# Side-chain swaps in an antibody Fv against an Aquimarina DUF3887 protein

Target, a DUF3887 domain-containing protein from Aquimarina: MKKIIYFSLFFCFHIGVSQTDVDYESTMKTIIDSYNANDAQKIFDQFSGDLQTAFNLDKVKEFITKNMDSQGKFSEFDLMDQDEGYRYLVQSDSDSVILVIQLSADLKLTKFLLE

Starting Fv, numbered sequentially along each chain: VH: EVQLVESGGSVVQPGRALRLSCAASGITLSDYYMYWVRQAPGKGLEWLGVITRRGGVIYYADSVKGRFTISRDNSKNTLYLQMNSLRIEDTAVYYCAKDYYDGGRVYFAMAVWGQGTTVTVSS VL: QSVLTQPRSVSGSPGQSVTISCTGTSSDGGRFLLFSWYQQHPGKAPKFMIYDGNKRPSGVPDRFSGSKSGNTASLIISGLQAEDEADYYCSSIHIKMPLVFGGGTQLTVL

Backbone model:
């Protein structure tokens, strides 16, 4: 919580940063940290109820295992565009991937897609 | 004033190695993605690769992958291109470029370019 | 294979408008994203003109504009001036083969 707030305040010194952008970056950091820690439950807890039904905890565990095997850990991420969800370029140990997310008003993931 | 200055271009024989440098002034390089782009005589532009703010390389062109290495030394405000196993087709003007970053997102857009340094590979 | 195709040359008279197209095609399918445009005079480094399809950086005259539809981007130059005579390159990222330039378009102002 306090680290997220500090990061948000630091990032707000850069022109063009909105609170929506801060919320998305905080969510991405939680996803990346949880993925790297093999914490499927913490990623799953970020999902909306509808997403939890479509993409259950076993599928989140499979997501982590499969991508950890092929990609390794995730690190840096940057927003590319927001036309059909927030598309993030994510660096891995072996390559780059694109993770697309969408947040509801209560900051739950309604979209979670690796392209 | 933001400036990028490439150096290290020369005439070398095939199979040799060469290191190019890109020195930045007027900006802090660690805030930006950086690019290497080359242009062979009479040809178009070719992206060689892009390096993130912290030193990860997102992309190498297939033509150079395994032979060229992009790196950065943020304490020296400098970008590098290590070129190994040079071939005649690597003859080109080599540009470094600074990302356009507006504080919101990455566009893969090269806002500031250096003047270029010429590499000629000939036997 | 991902390719950005531009016309080899275009021409126009002073004061008129020209459009330079840039069309992405890929054997693997997928979309071309984040189109940018660069101007290059002979012997000079490229100059940043348009990003994200239609956005103009500070210092670029408003007679330069861009548009995008599907996998095609367009650079529109209105009110042509002699100094606009140059080569123009588009660039884009393709999701599966990420970084490409178009082959370039030579603009002649007659």
């Amino acid at each position: 919580m306090k680290k997220i707030i500090y990061f948000s305040l630091f990032f707000c010194f850069h022109i063009g940063v909105s609170q929506t952008d801060v919320d998305y970056e905080s969510t991405m950091k939680t996803i990346i940290d949880s993925y790297n820690a093999n914490d499927a439950q913490k990623i799953f807890d970020q999902f909306s109820g509808d997403l939890q039904t479509a993409f259950n905890l076993d599928k989140v565990k499979e997501f982590i295992t499969k991508n950890m095997d092929s990609q390794g850990k995730f690190s840096e991420f940057d927003l590319m565009d927001q036309d059909e969800g927030y598309r993030y370029l994510v660096q891995s140990d072996s390559d780059s991937v694109i993770l697309v997310i969408q947040l509801s008003a209560d900051l739950k993931l309604t979209k979670f897609l690796l392209e | 004033e933001v400036q990028l200055v490439e150096s290290g271009g020369s005439v070398v024989q095939p199979g040799r190695a060469l290191r190019l440098s890109c020195a930045a002034s007027g900006i802090t390089l660690s805030d930006y993605y950086m690019y290497w782009v080359r242009q062979a005589p009479g040809k178009g532009l070719e992206w060689l690769g892009v390096i993130t703010r912290r030193g990860g390389v997102i992309y190498y062109a297939d033509s150079v992958k395994g032979r060229f290495t992009i790196s950065r030394d943020n304490s020296k405000n400098t970008l590098y291109l290590q070129m190994n196993s040079l071939r005649i087709e690597d003859t080109a003007v080599y540009y470094c470029a600074k990302d356009y970053y507006d504080g919101g997102r990455v566009y893969f857009a090269m806002a500031v370019w250096g003047q270029g340094t010429t590499v000629t590979v000939s036997s | 294979q991902s390719v950005l195709t531009q016309p080899r040359s275009v021409s126009g008279s002073p004061g008129q408008s020209v459009t330079i197209s840039c069309t992405g095609t890929s054997s693997d399918g997928g979309r071309f994203l984040l189109f940018s445009w660069y101007q290059q005079h002979p012997g000079k480094a490229p100059k940043f003109m348009i990003y994200d399809g239609n956005k103009r950086p500070s210092g670029v005259p408003d007679r330069f504009s861009g548009s995008k539809s599907g996998n095609t981007a367009s650079l529109i130059i209105s009110g042509l001036q002699a100094e606009d005579e140059a080569d123009y390159y588009c660039s884009s990222i393709h999701i599966k083969m990420p970084l490409v330039f178009g082959g370039g378009t030579q603009l002649t102002v007659l």

All structures and binding outcomes here came from computational prediction, and none was measured.

## CDR-H2 and the target strands

The first variant, heavy-chain V57->N, was predicted to be neutral. V57 had no stable contact, whereas the asparagine lay against target Q91 and hydrogen-bonded to the backbone of S92 and D95. These additions brought no evident benefit, and the starting design remained the parent sequence.

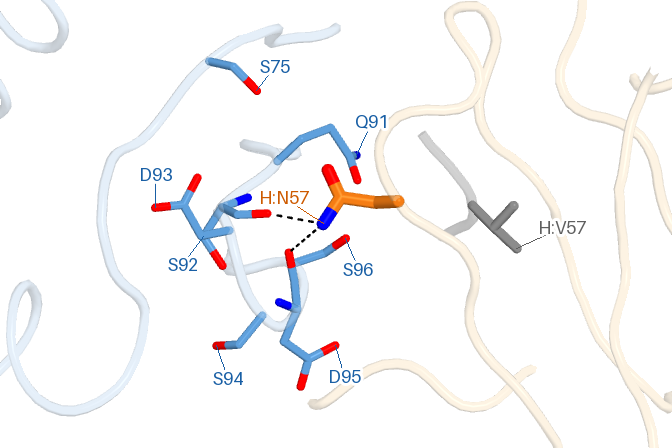
Heavy-chain V57->N near target Q91, S92 and D95, with the old side chain in gray, the new one in orange and target residues in blue. In every panel, a dashed line is a polar contact in that particular model; some don't hold up in repeat predictions, and the text doesn't count them.

Heavy-chain I58->R also left predicted binding about the same and was not kept. I58 had only grazed target L89, Q91 and S96. In a changed pose, R58 bonded to Q91 through its own backbone, and its charge found no partner.

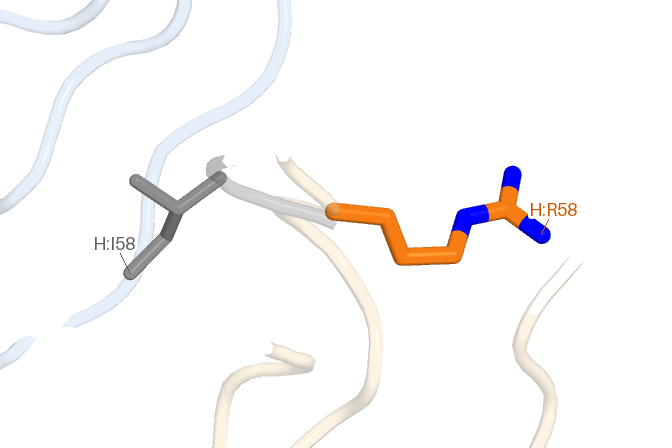
Heavy-chain I58->R, with the old binder superimposed on the new pose and no target residue near enough to show.

Heavy-chain R53->G produced a large predicted loss and was discarded. R53 had formed a salt bridge with D78, an acidic residue on a target strand. Glycine has no side chain to replace that pairing, which may explain why the variant could not be placed reliably on the target.

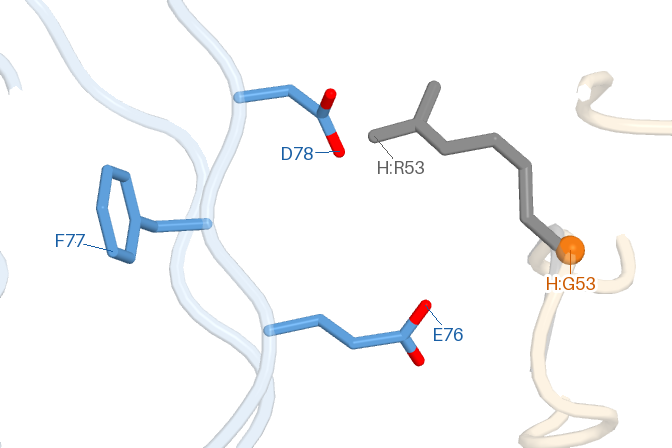
Heavy-chain R53->G on the parent's pose, beside target E76, F77 and D78.

## The CDR loops along the acidic surface

Combining heavy-chain T52->S and R105->F was predicted to be strongly deleterious. In the parent sequence, T52 of CDR-H2 rested against target Q91, and R105 of CDR-H3 against L79. One swap removed a methyl group and the other replaced a flexible cation with a rigid ring. No dependable pose emerged, so the cause could not be assigned, and neither swap was kept.

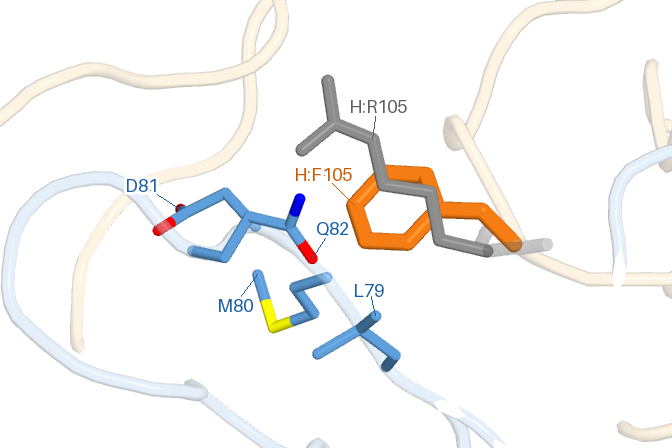
Heavy-chain R105->F on the parent's pose, beside target L79, M80, D81 and Q82.

The predicted effect of light-chain R31->G, in CDR-L1, was negligible. R31 had formed a salt bridge with target E84 but also lay close to the like charge of R87. Glycine removed both interactions, and light-chain L34 lost its contact with M80. Attraction and repulsion may have roughly cancelled, or this edge may have contributed little. The parent sequence stayed unchanged.

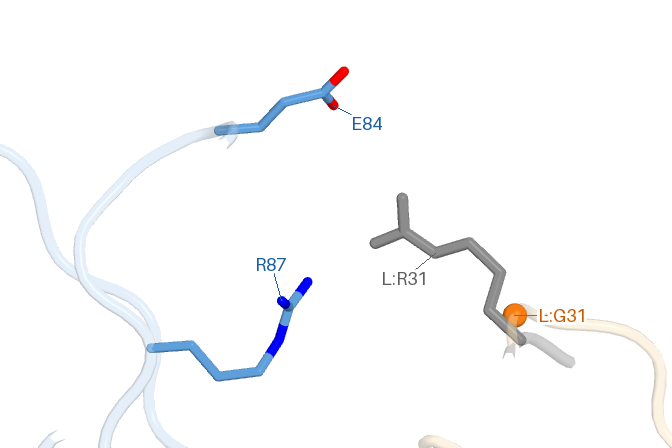
Light-chain R31->G near target E84 and R87.

Heavy-chain R53->N was expected to reduce affinity sharply and was dropped. Asparagine can donate hydrogen bonds, but it is short and uncharged, and the variant had no reliable pose. Together with the glycine result, this suggested that target D78 called for the charge or reach of arginine.

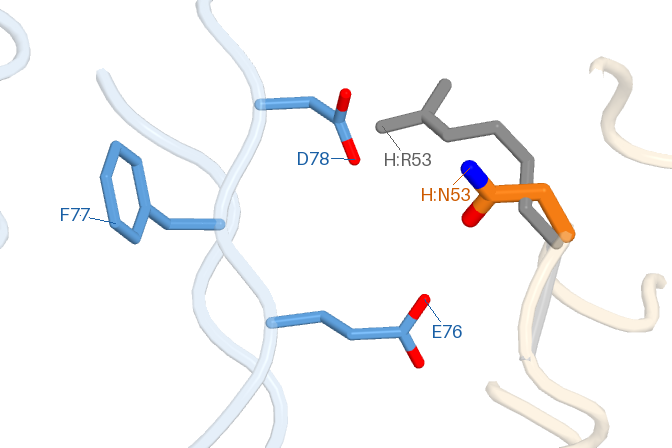
Heavy-chain R53->N on the parent's pose, next to target E76, F77 and D78.

A large predicted loss followed heavy-chain Y33->F with D102->N, and both were set aside. Y33 in CDR-H1 had hydrogen-bonded to target D78, while D102 in CDR-H3 had no persistent contact. The variant's pose was unresolved. Removal of the tyrosine hydroxyl was a plausible cause, although neutralizing D102 could have affected its loop.

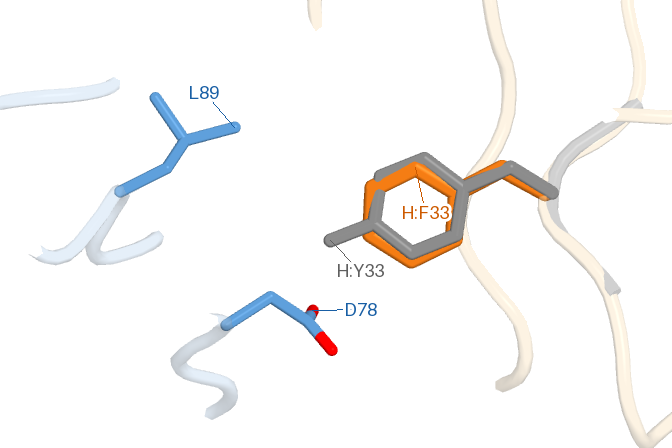
Heavy-chain Y33->F on the parent's pose, with target D78 and L89.

For heavy-chain Y101->F with V106->G, both in CDR-H3, the predicted effect was strongly negative. Y101 had no stable contact at this stage. V106 had lain against target D78 and formed a main-chain hydrogen bond with L79. Glycine would remove that packing and might loosen the backbone, but the variant gave no trustworthy pose and neither swap was tested alone. The parent sequence was retained.

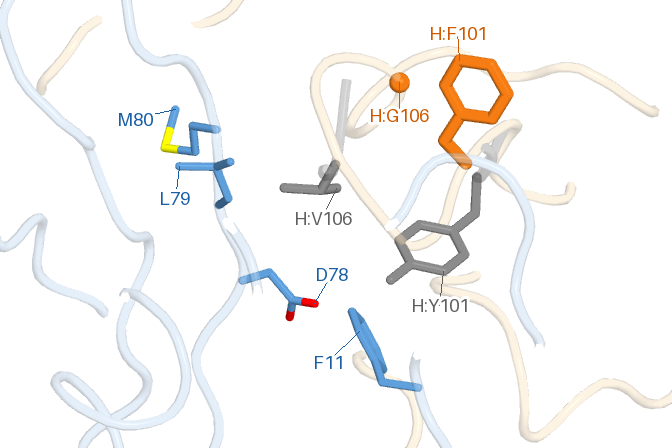
Heavy-chain V106->G and Y101->F on the parent's pose, near target D78, L79 and M80.

Heavy-chain Y33->A with R53->L was predicted to be highly deleterious and was not carried forward. The nonpolar replacements could supply neither the hydrogen bond nor the salt bridge to target D78, and the complex could not be modelled with confidence. This agreed with the earlier R53 variants but did not isolate the role of Y33.

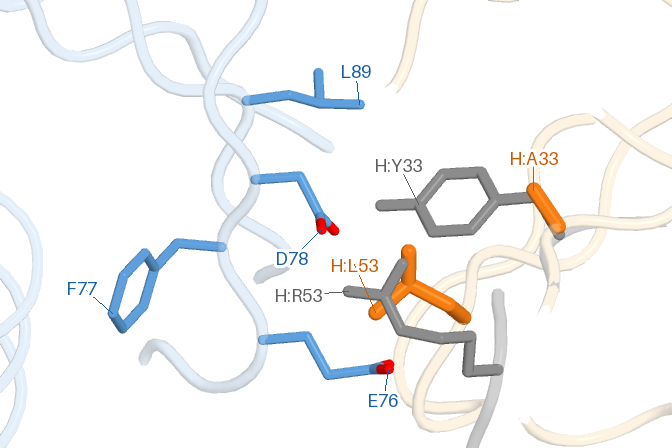
Heavy-chain R53->L and Y33->A on the parent's pose, with target E76, F77, D78 and L89.

## CDR-H2 beside E76 and Q91

Heavy-chain R54->S gave a predicted gain and became the parent sequence. R54 had leaned against target E76 without forming a salt bridge. With serine, the backbone at this position hydrogen-bonded to E76, perhaps because the smaller side chain let the loop settle against the carboxylate.

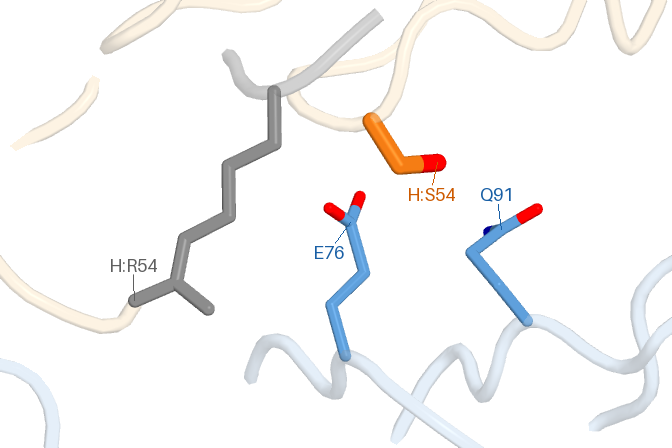
Heavy-chain R54->S near target E76 and Q91.

Heavy-chain V57->N, tried again on this parent sequence, was predicted to be beneficial and was kept. Where valine had no lasting contact, asparagine again bonded to the backbone of target S92 and D95, and this time also to Q91. Further hydrogen bonds linked the heavy-chain R53 backbone to E76, heavy-chain Y59 to Q91, and light-chain K96 to the target S96 backbone. Heavy-chain Y33 lost contact with L89, as did light-chain L34 with M80. The two backgrounds differed only at heavy-chain position 54, so S54 may have positioned the loop to make better use of the amide.

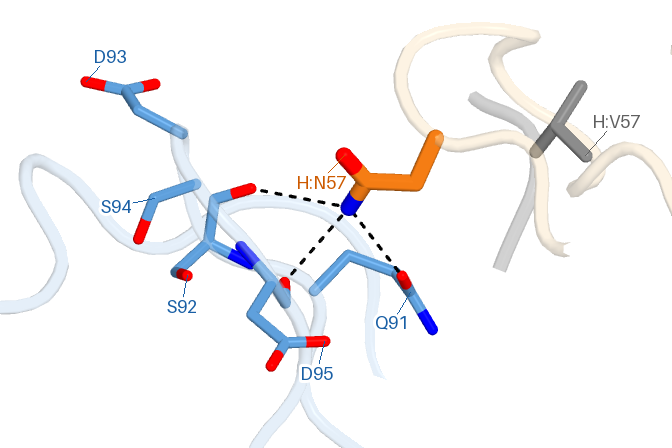
Heavy-chain V57->N beside target Q91, S92 and D95, with the old binder superimposed on the new pose.

Heavy-chain G56->S with V106->I was expected to enhance affinity, and both swaps entered the parent sequence. S56 added a hydrogen bond to target E76 where glycine had made no steady contact. In CDR-H3, the larger I106 preserved the D78 packing and the main-chain bond to L79 while also reaching M80. Target E76 additionally gained a hydrogen bond from heavy-chain T52 and a salt bridge from R53. Both the extra donors and the extra nonpolar contact could have helped, and their shares were not separable.

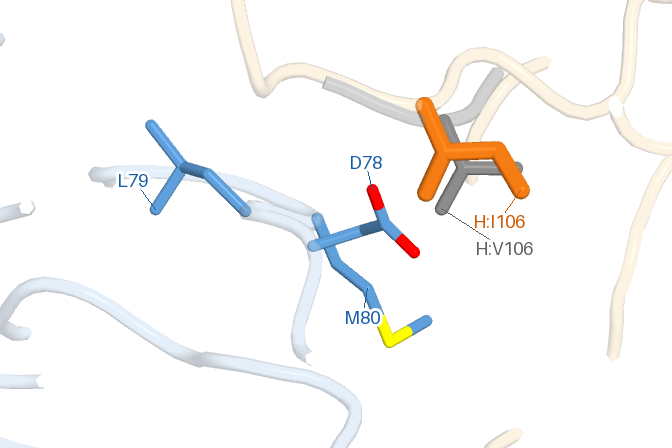
Heavy-chain V106->I against target D78, L79 and M80.

## CDR-H3 and the polar patch around D95

Heavy-chain Y100->F was predicted to be neutral and was not adopted. Neither ring made a sustained target contact, consistent with a hydroxyl that played little part in the interface.

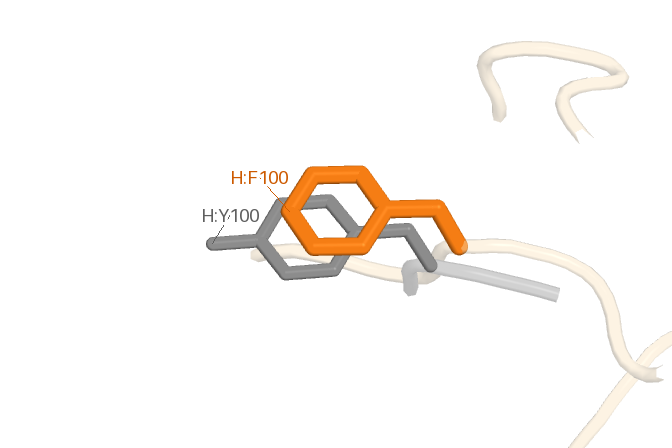
Heavy-chain Y100->F, with no target residue close enough to appear.

At the next position, heavy-chain Y101->I resulted in a predicted loss. By now Y101 was hydrogen-bonding to target D78. Isoleucine, shorter and without a donor, made no stable contact, and the main-chain bond between heavy-chain G104 and target L79 also disappeared. The tyrosine was retained, its hydroxyl apparently well suited to the aspartate.

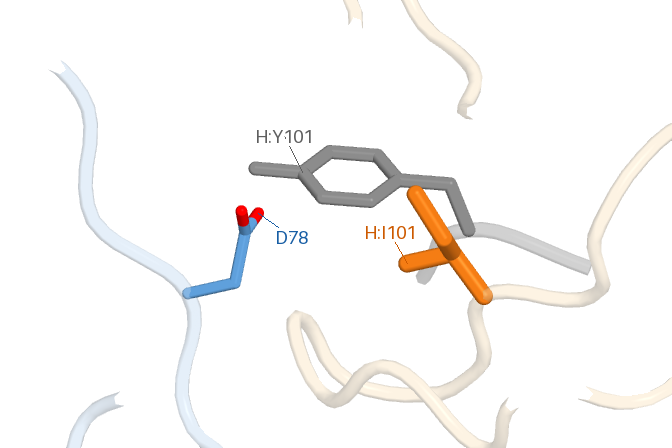
Heavy-chain Y101->I near target D78.

The predicted effect of heavy-chain N57->L with I106->T was negative, so the parent sequence stood. Leucine touched target Q91, S94 and D95 but could not reproduce the asparagine's hydrogen bonds. Threonine still contacted D78 but lost M80 and the main-chain bond to L79. Heavy-chain R53, S56 and G104 also lost bonds to target F77, E76 and L79, respectively. New contacts from heavy-chain Y59, R105 and F108 evidently did not compensate. Either swap could have been responsible, since one put a nonpolar group on a polar patch and the other shrank a packing side chain.

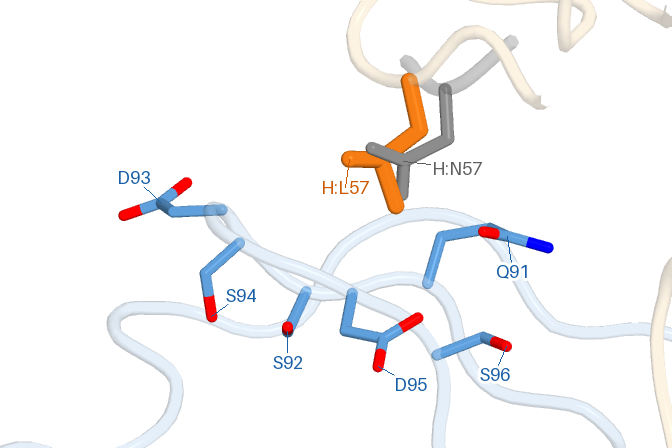
Heavy-chain N57->L beside target Q91, S92, S94 and D95.

Heavy-chain Y59->K, in CDR-H2, brought no clear predicted gain or loss and was not kept. The tyrosine had both contacted and hydrogen-bonded to target Q91, whereas lysine formed a salt bridge with D95 in a target loop. Heavy-chain N57 exchanged its S92 bond for one to S96, and T52 lost its bond to E76. Light-chain K96 and M97 gained contacts with target I98 and L89. The result looked like a trade between comparable sets of interactions.

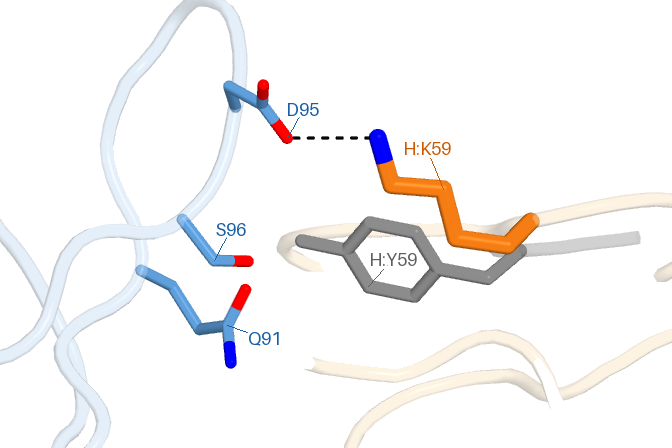
Heavy-chain Y59->K near target Q91, D95 and S96.

Heavy-chain R105->L with light-chain P98->I was predicted to be beneficial, and both swaps were kept. R105 had lain against target L79 and M80 and bonded to the M80 backbone. Leucine gave up that bond but covered L79, M80 and D81, a reasonable match for a partly hydrophobic stretch. Light-chain position 98 had no steady contact before or after, although replacing proline might have adjusted CDR-L3. Light-chain M97 came to rest on target L89 and heavy-chain N57 on Q91, while the heavy-chain G104 bond to L79 was lost. Neither swap could be credited alone.

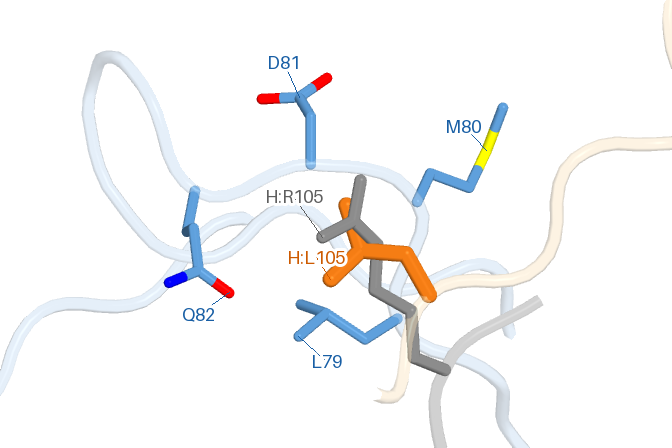
Heavy-chain R105->L against target L79, M80, D81 and Q82.

## The assembled interface

The best design carried heavy-chain R54->S, G56->S, V57->N, R105->L and V106->I, together with light-chain P98->I. Its interface was modelled with confidence, and its predicted gain over the starting design was large.

Final Fv: VH: EVQLVESGGSVVQPGRALRLSCAASGITLSDYYMYWVRQAPGKGLEWLGVITRSGSNIYYADSVKGRFTISRDNSKNTLYLQMNSLRIEDTAVYYCAKDYYDGGLIYFAMAVWGQGTTVTVSS VL: QSVLTQPRSVSGSPGQSVTISCTGTSSDGGRFLLFSWYQQHPGKAPKFMIYDGNKRPSGVPDRFSGSKSGNTASLIISGLQAEDEADYYCSSIHIKMILVFGGGTQLTVL

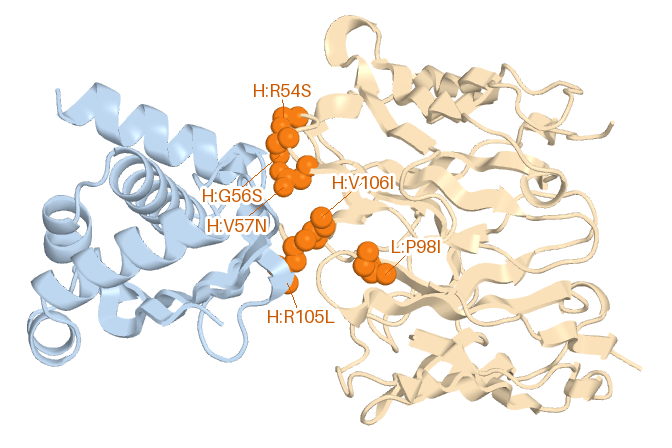
The final complex, with the target in pale blue, the binder in pale orange and side chains that differ from the start as orange spheres.

The predictions favored a binder that surrounded target D78 and E76 with hydrogen-bond donors and a well-placed positive charge. Heavy-chain R53 paired with both acids, and every variant lacking it suffered a large predicted loss. Heavy-chain Y33 and Y101 offered hydroxyls to D78, although Y33 was never changed alone. E76 was served by small hydroxyl side chains at heavy-chain positions 52, 54 and 56, with serine preferred over arginine at 54.

Around target Q91, S92 and D95, the models favored an amide at heavy-chain position 57 once S54 was present, and accepted tyrosine or lysine at 59. Along target L79 and M80, the best design used aliphatic heavy-chain L105 and I106 and preserved the main-chain bond from position 106. Heavy-chain F108 and light-chain M97 covered target L89.

The predictions argued against removing the partners of D78 and, less conclusively because the swaps were paired, against leucine at heavy-chain position 57 or small residues at 106. Charge alone was a poor guide, since losing the salt bridge to E84 or adding one to D95 left predicted binding about the same.